Designing a minibinder against a hemerythrin-like protein

The target was a hemerythrin-like domain-containing protein from Actinomycetes, or possibly one domain of it: MTEGEKARLIAWSNEMRAVHERLREALRATRASLREGRCGESATRELLLFCHGFCTALNGHHESEDRTLFPAIAAAYPDLRETLRQLEQDHSMISHLLTGLQASVDRSDPPDTLEQHLEGIAAVMENHFRYEERRLLTVLETLTLDRDLREALGPL

The starting design was a minibinder of 63 residues: RRRRRRRRFRRFFARQLRHMFEAYRFLAARFRRNGSEDTARELDRVDRNMRRFIRFMLRFLSQ

Folding the sequences together gives this model.
């Protein structure tokens, strides 16, 4: 790889790590807002909006990976196809968990109910991000992909 | 349909547990080699997340 080509590469490993960290922060902020709302005794409209925004962002991140980033990885690294297929299945199952949270938000359920959803999603998301990074970050260091960050990794 | 969805979730939860055990073993081996405080914190985080996940999984499957 020439020096000019290296200077023009998107560091996809750094970008995946950054999007995952922003999603961790969004979830932490939502859960912190929930604890403060408990002191106020009801789910606030702000808390419900944070929950909705988080669900949209996490789904969007996974949809972008499935549609754009993972196909590019599979093309460059055929030995990872089974790993990527399992990750896509996990994205689908996480989407089912997010649907449960979305329904709870749409009903304006109390904070305790929202907390139960968020606790489970937090555990699953952290484990999924850790595994995904463990399996993919090395190949993402060398991946050449001329696509927008949003197209490959979603809105955050 | 209900039987198929339950089987999909059981496989999903099993995959999550396997990945957590793998992460723990990797970090434990690293900690034995260098004993860094950062690695100890990561081990603790994985352990806490695994306990939280198990509670969620058991609650989910009981429904």
């Amino acid at each position: 790889m020439t020096e000019g080509e290296k200077a023009r590469l998107i560091a996809w490993s750094n970008e995946m790590r950054a999007v995952h960290e922003r999603l961790r922060e969004a979830l932490r902020a939502t859960r912190a807002s929930l604890r403060e709302g408990r002191c106020g005794e009801s789910a606030t409209r702000e808390l419900l909006l944070f929950c909705h925004g988080f669900c949209t962002a996490l789904n969007g991140h996974h949809e972008s990976e499935d549609r754009t980033l993972f196909p590019a990885i599979a093309a460059a690294y055929p030995d990872l196809r089974e790993t990527l297929r399992q990750l896509e299945q996990d994205h689908s199952m996480i989407s089912h968990l997010l649907t449960g949270l979305q329904a709870s938000v749409d009903r304006s359920d109390p904070p305790d109910t929202l907390e139960q959803h968020l606790e489970g999603i937090a555990a699953v998301m952290e484990n999924h991000f850790r595994y995904e990074e463990r399996r993919l970050l090395t190949v993402l260091e060398t991946l050449t992909l001329d696509r927008d960050l949003r197209e490959a990794l979603g809105p955050l | 349909r209900r039987r198929r969805r339950r089987r999909r979730f059981r496989r999903f939860f099993a995959r999550q547990l396997r990945h957590m055990f793998e992460a723990y073993r990797f970090l434990a081996a690293r900690f034995r080699r260098n004993g860094s405080e950062d690695t100890a914190r990561e081990l603790d985080r994985v352990d806490r997340n695994m306990r939280r996940f198990i509670r969620f999984m058991l609650r989910f499957l009981s429904q």

Let us begin with the site, which lay on the target's helices. It offered a nonpolar stretch formed by M93, L97, G120, A123 and V124, bordered by polar and charged residues such as D90, H96, E119, N127, R130 and R134. The binder addressed it with two helices. Each mutant was made from, and compared with, the best design so far, which I will call the working design. Nothing was measured in a lab, and every structure and outcome was a computed prediction.

The first mutant was R8I/R15N/V46Y. Binder R8 had rested on target M93, binder R15 had formed a salt bridge with target D90, and binder V46 had touched target R130. The substitutions reduced predicted affinity. Positions 8 and 46 kept their partners, but N15 found no steady one, and the salt bridge from binder E22 to target R134 also disappeared. Losing charge pairs was a plausible cause, though no single replacement could be blamed.

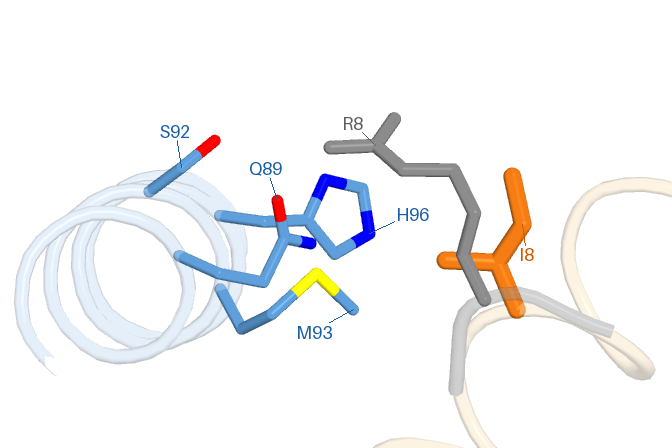
R8I is shown near target S92 and M93, with the old side chain gray, the new one orange and target residues blue. The close-ups each come from a single predicted structure, whose polar contacts are dashed; the text goes by what most predictions agree on, which may be fewer bonds.

Next came Q16L/M20L/N49T. Binder Q16 had hydrogen-bonded to target D90 and N127, binder M20 had leaned on that same N127, and binder N49 had hydrogen-bonded to the backbone of target A123. Here the call was that predicted binding went sharply down. The binder could no longer be placed reliably. Leucine cannot make the side-chain hydrogen bonds of glutamine, which may have been part of the cost.

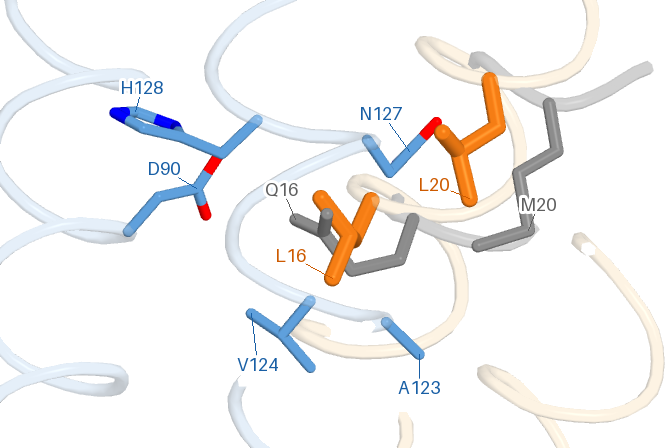
Q16L and M20L are overlaid on the earlier pose, near target D90 and N127.

F56Q replaced a binder ring that had lain against target L97 and G120. With it, modelled binding came out far weaker than for the working design, and the binder's position was uncertain. Glycine leaves a shallow hollow on a helix, and a flat, nonpolar ring probably covered it better than a flexible amide.

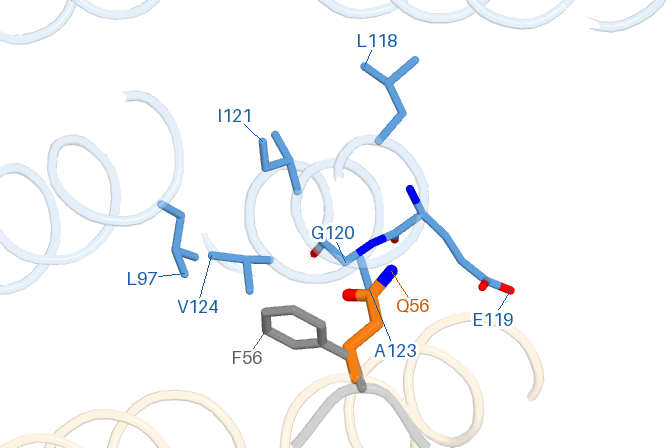
F56Q is overlaid on the earlier pose, near target L97 and G120.

A23G removed a methyl group from the binder's first helix, where it had only grazed target R130 and R134. The substitution greatly enhanced predicted affinity, and this mutant became the working design. G23 itself made little contact, but binder H19 gained a backbone hydrogen bond with target R134, while binder E22 lost its salt bridge to that arginine. Glycine usually destabilizes a helix, but here the extra room may have let the surfaces settle together.

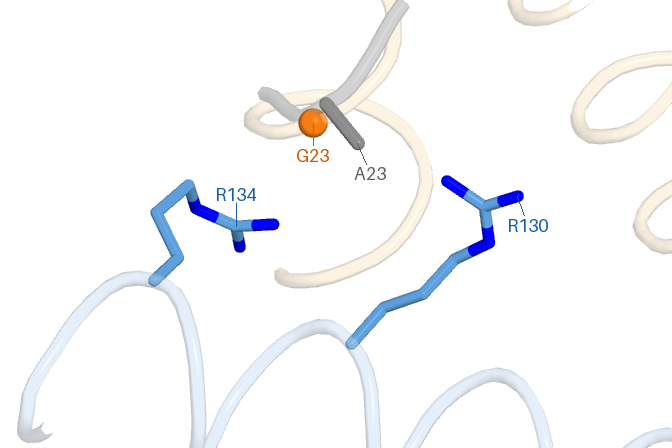
A23G is shown with target R130 and R134.

R30A changed a first-helix arginine that had no lasting contact with the target. The call was that computed binding fell steeply, and no dependable pose emerged. The contacts did not explain this result.

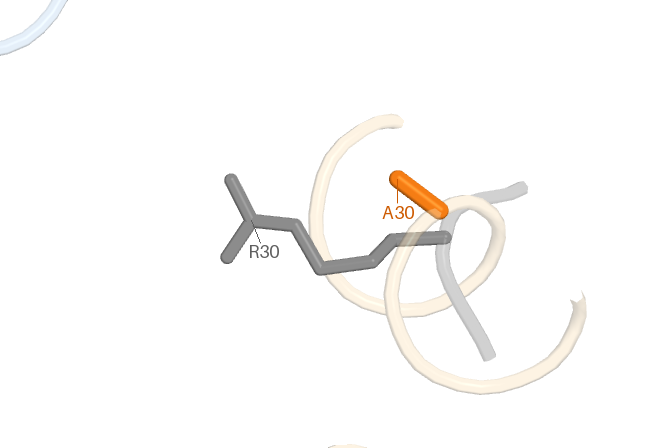
R30A is overlaid on the earlier pose, with no target residue close enough to draw.

R5L changed another arginine with no steady partner, near the binder's N-terminus. With this replacement, predicted binding came out stronger, and it joined A23G in the working design. The new leucine lay against target H96, and binder R8 gained a hydrogen bond to target S92. Leucine sits well in helices and can pack against a histidine ring, so it probably extended the interface.

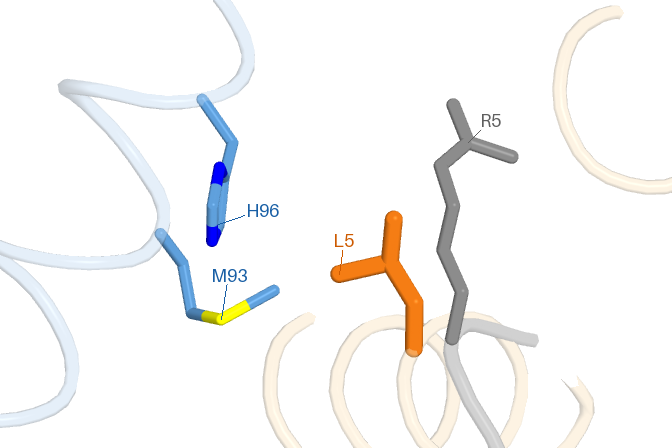
R5L is shown with target M93 and H96.

Then came F9M/Q16L/F56L. Binder F9 had covered target M93, H96 and L97, binder Q16 had bonded to target D90 and N127, and binder F56 had covered target L97 and G120. The substitutions greatly reduced expected affinity, leaving no trustworthy arrangement of the complex. Two rings and a hydrogen-bonding amide had gone at once, and any of those losses could have contributed.

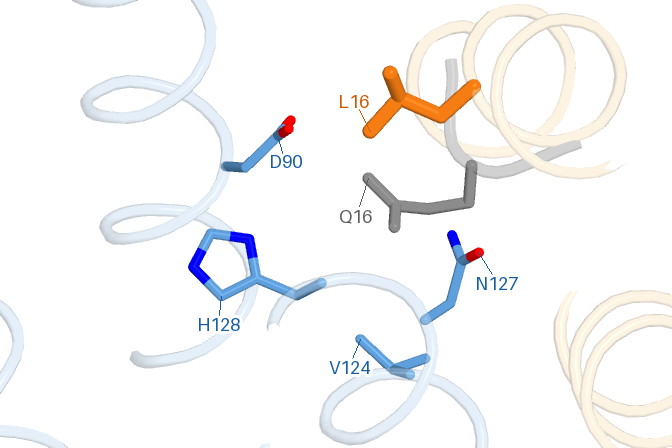
Q16L is overlaid on the earlier pose, near target D90, V124 and N127.

In L5D/R8S/H19Y, the old leucine had touched target H96, the arginine target S92 and M93, and the histidine target Y131 and R134. The call was that predicted binding stayed about flat, so the working design was unchanged. Binder D5 had no steady contact, and S8 kept only target M93. Binder Y19 retained the histidine's contacts and added a hydrogen bond to target D90, while binder Q16 lost its own bond to that aspartate. Gains and losses may have cancelled.

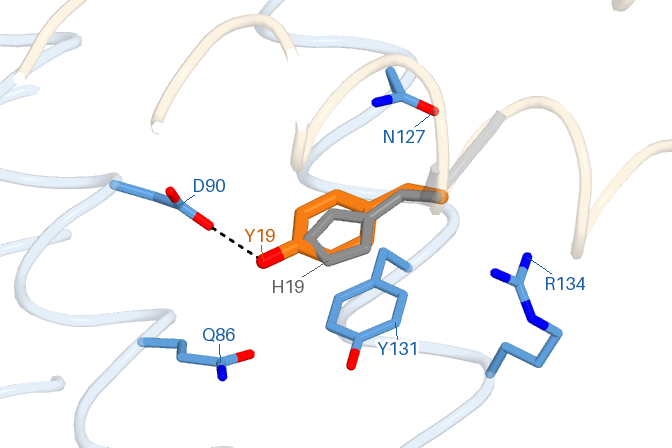
H19Y is shown with target D90, Y131 and R134.

E42Y, in the binder's second helix, replaced a glutamate that had formed a salt bridge with target R130. With it, computed binding came out much weaker than for the working design, and the binder had no clear placement. A neutral, bulky tyrosine presumably could not stand in for the negative charge beside that arginine.

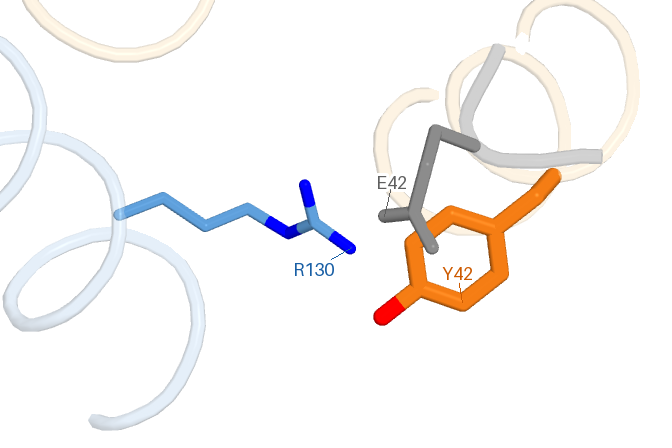
E42Y is overlaid on the earlier pose, beside target R130.

F56Q then returned, now in the design carrying R5L/A23G, where the ring still lay on target L97 and G120. The substitution again greatly reduced predicted affinity, but this time there was a pose to inspect. The glutamine touched target G120 and hydrogen-bonded to target E119, yet both it and binder F60 were out of contact with target L97. The new polar bond apparently did not repay the lost nonpolar packing.

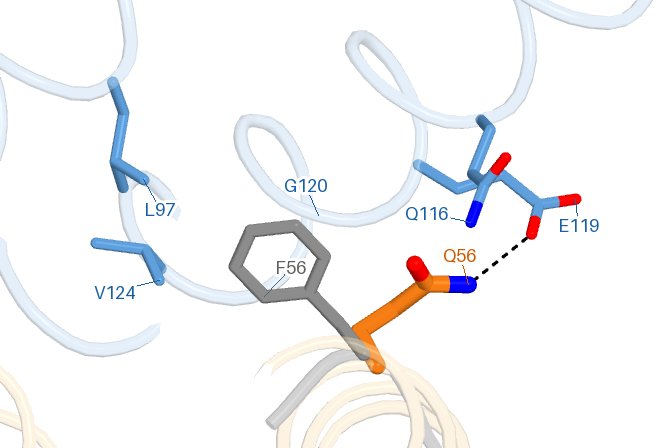
F56Q is shown with target L97, E119 and G120.

N49V replaced the binder asparagine that had packed against target A123 and E126 and hydrogen-bonded to the alanine's backbone. Here the call was that modelled binding dropped a long way, with no reliable pose. Valine's side chain cannot make that bond, and its branching is awkward in a helix, so either feature could have mattered.

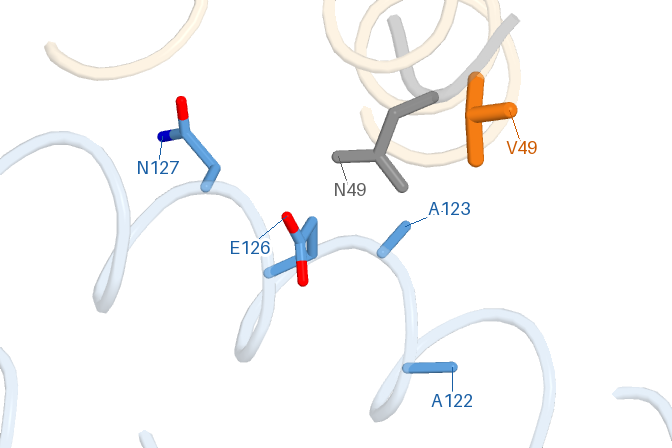
N49V is overlaid on the earlier pose, near target A123 and E126.

M20Q changed the binder methionine resting on target N127. With it, predicted binding came out about equal to the working design, and it was not carried forward. The glutamine kept that contact, and binder F56 additionally reached target V124. A side chain of similar length seemed to serve equally well beside this polar partner.

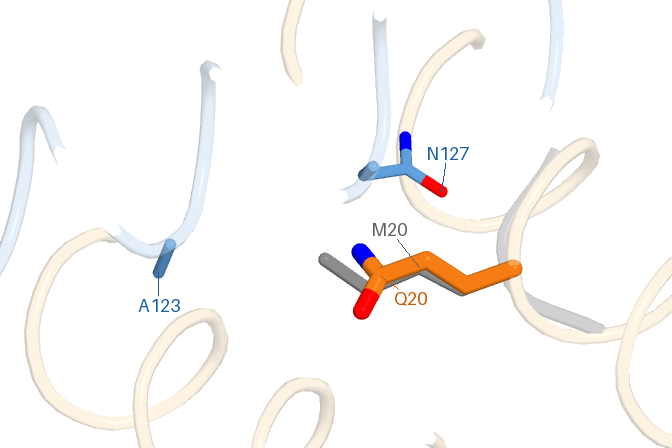
M20Q is shown with target A123 and N127.

F56I exchanged the ring over target L97 and G120 for a branched, nonpolar side chain. The substitution reduced computed affinity by a large margin. The isoleucine touched target E119 and G120 but missed L97. Binder F60 also lost that leucine, and binder N49 lost its packing against target E126. Taken with the glutamine results, this suggested that position 56 needed the ring's reach and shape as well as its greasiness.

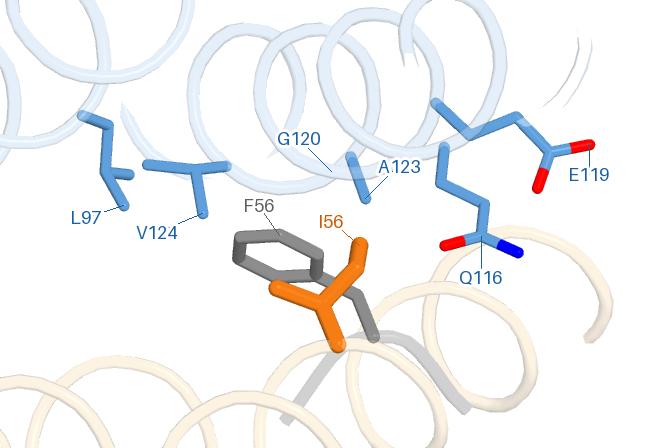
F56I is shown with target L97, E119 and G120.

R8V replaced the binder arginine that had lain on target M93 and hydrogen-bonded to target S92. The call was that expected binding went far down, and the complex could not be modelled with confidence. The lost hydrogen bond was probably not the whole story, since serine had been tolerated here alongside other replacements. Valine, like the isoleucine tried earlier, branches next to the backbone and may have fitted this helix poorly.

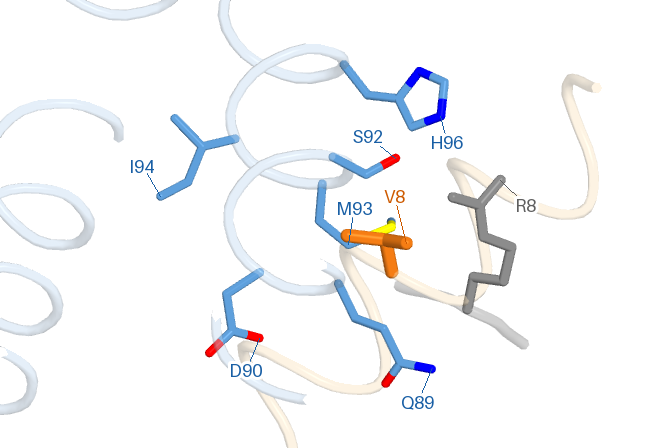
R8V is overlaid on the earlier pose, near target S92 and M93.

M20S/F53L/F60V shrank three binder side chains, which had touched target N127, V124 and L97 respectively. With these replacements, predicted binding came out stronger, and all three entered the working design. Binder S20 and V60 only brushed their old partners, while L53 lay against target A123, V124 and N127. Binder F12 gained target L97, and binder F56 gained target V124. Less bulk may have let the remaining rings seat more closely, but the credit belonged to the three together.

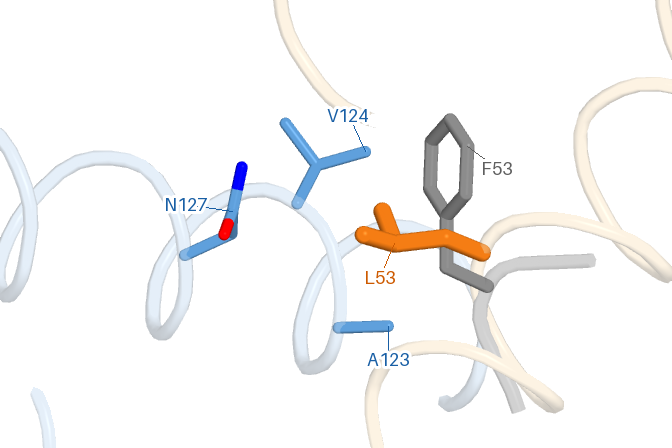
F53L is shown with target A123, V124 and N127.

N49Y put a ring in place of the asparagine that had touched target E126 and bonded to the backbone of target A123. The substitution reduced modelled affinity. The tyrosine packed against target A122, A123 and E126 but lacked the hydrogen bond. Binder S20 gained a backbone hydrogen bond with target N127, and binder R45 paired with target E126 while approaching the like charge of target R24. As with valine, losing the asparagine's bond was a likely cost.

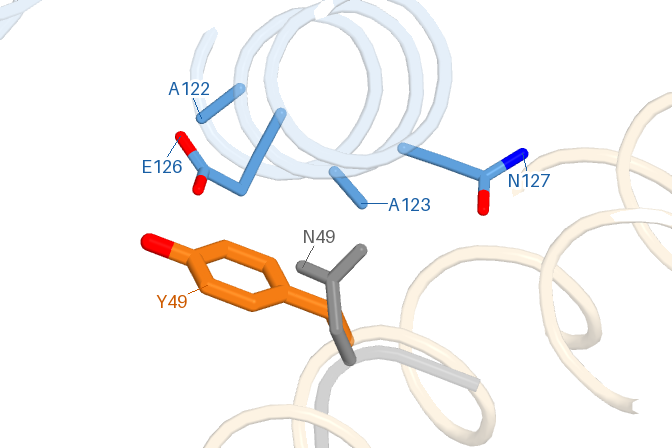
N49Y is shown with target A122, A123 and E126.

In H19R/R30A/R45A, binder H19 had contacted target Y131 and R134, binder R30 had no steady partner, and binder R45 had sat near the like charge of target R130. The call was that predicted binding fell heavily, leaving the pose unresolved. R30A alone had been very costly in an earlier design and might have sufficed here, so the other two replacements could not be judged.

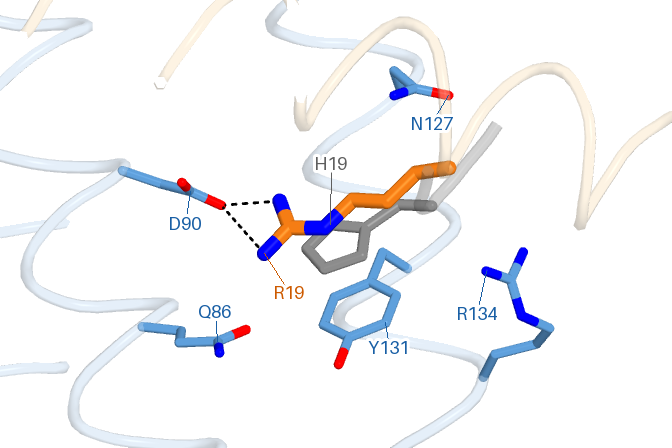
H19R is overlaid on the earlier pose, near target Y131 and R134.

The best design overall therefore carried R5L/M20S/A23G/F53L/F60V. Its interface was modelled with confidence, and its predicted binding was far better than at the start. Its sequence was: RRRRLRRRFRRFFARQLRHSFEGYRFLAARFRRNGSEDTARELDRVDRNMRRLIRFMLRVLSQ

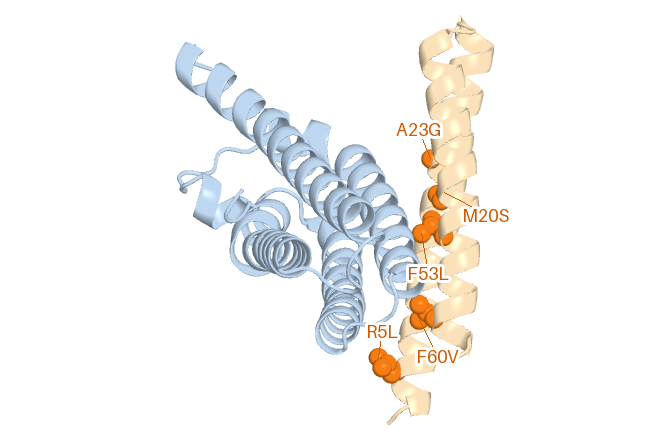
The whole final complex is shown with the target pale blue, the binder pale orange and the side chains that differ from the start as orange spheres.

So what did this target want from a binder? The predictions favored nonpolar cover over target M93, L97, G120 and V124, supplied by binder F9, F12, L53 and F56, with the clearest evidence for a ring at 56. Around that core they favored well-placed polar groups, with binder N49 at the backbone of target A123 and, on evidence from combined replacements only, binder Q16 at target D90 and N127 and binder R15 at target D90. At the binder's edges they preferred leucine at 5 and glycine at 23, and they favored smaller side chains at 20, 53 and 60 as a set.

The predictions argued against glutamine or isoleucine at binder position 56, valine or tyrosine at 49, and valine at 8. They also favored keeping binder E42 over tyrosine, although its salt bridge was absent from the final model, and binder R30 over alanine, although it never held a steady contact with the target.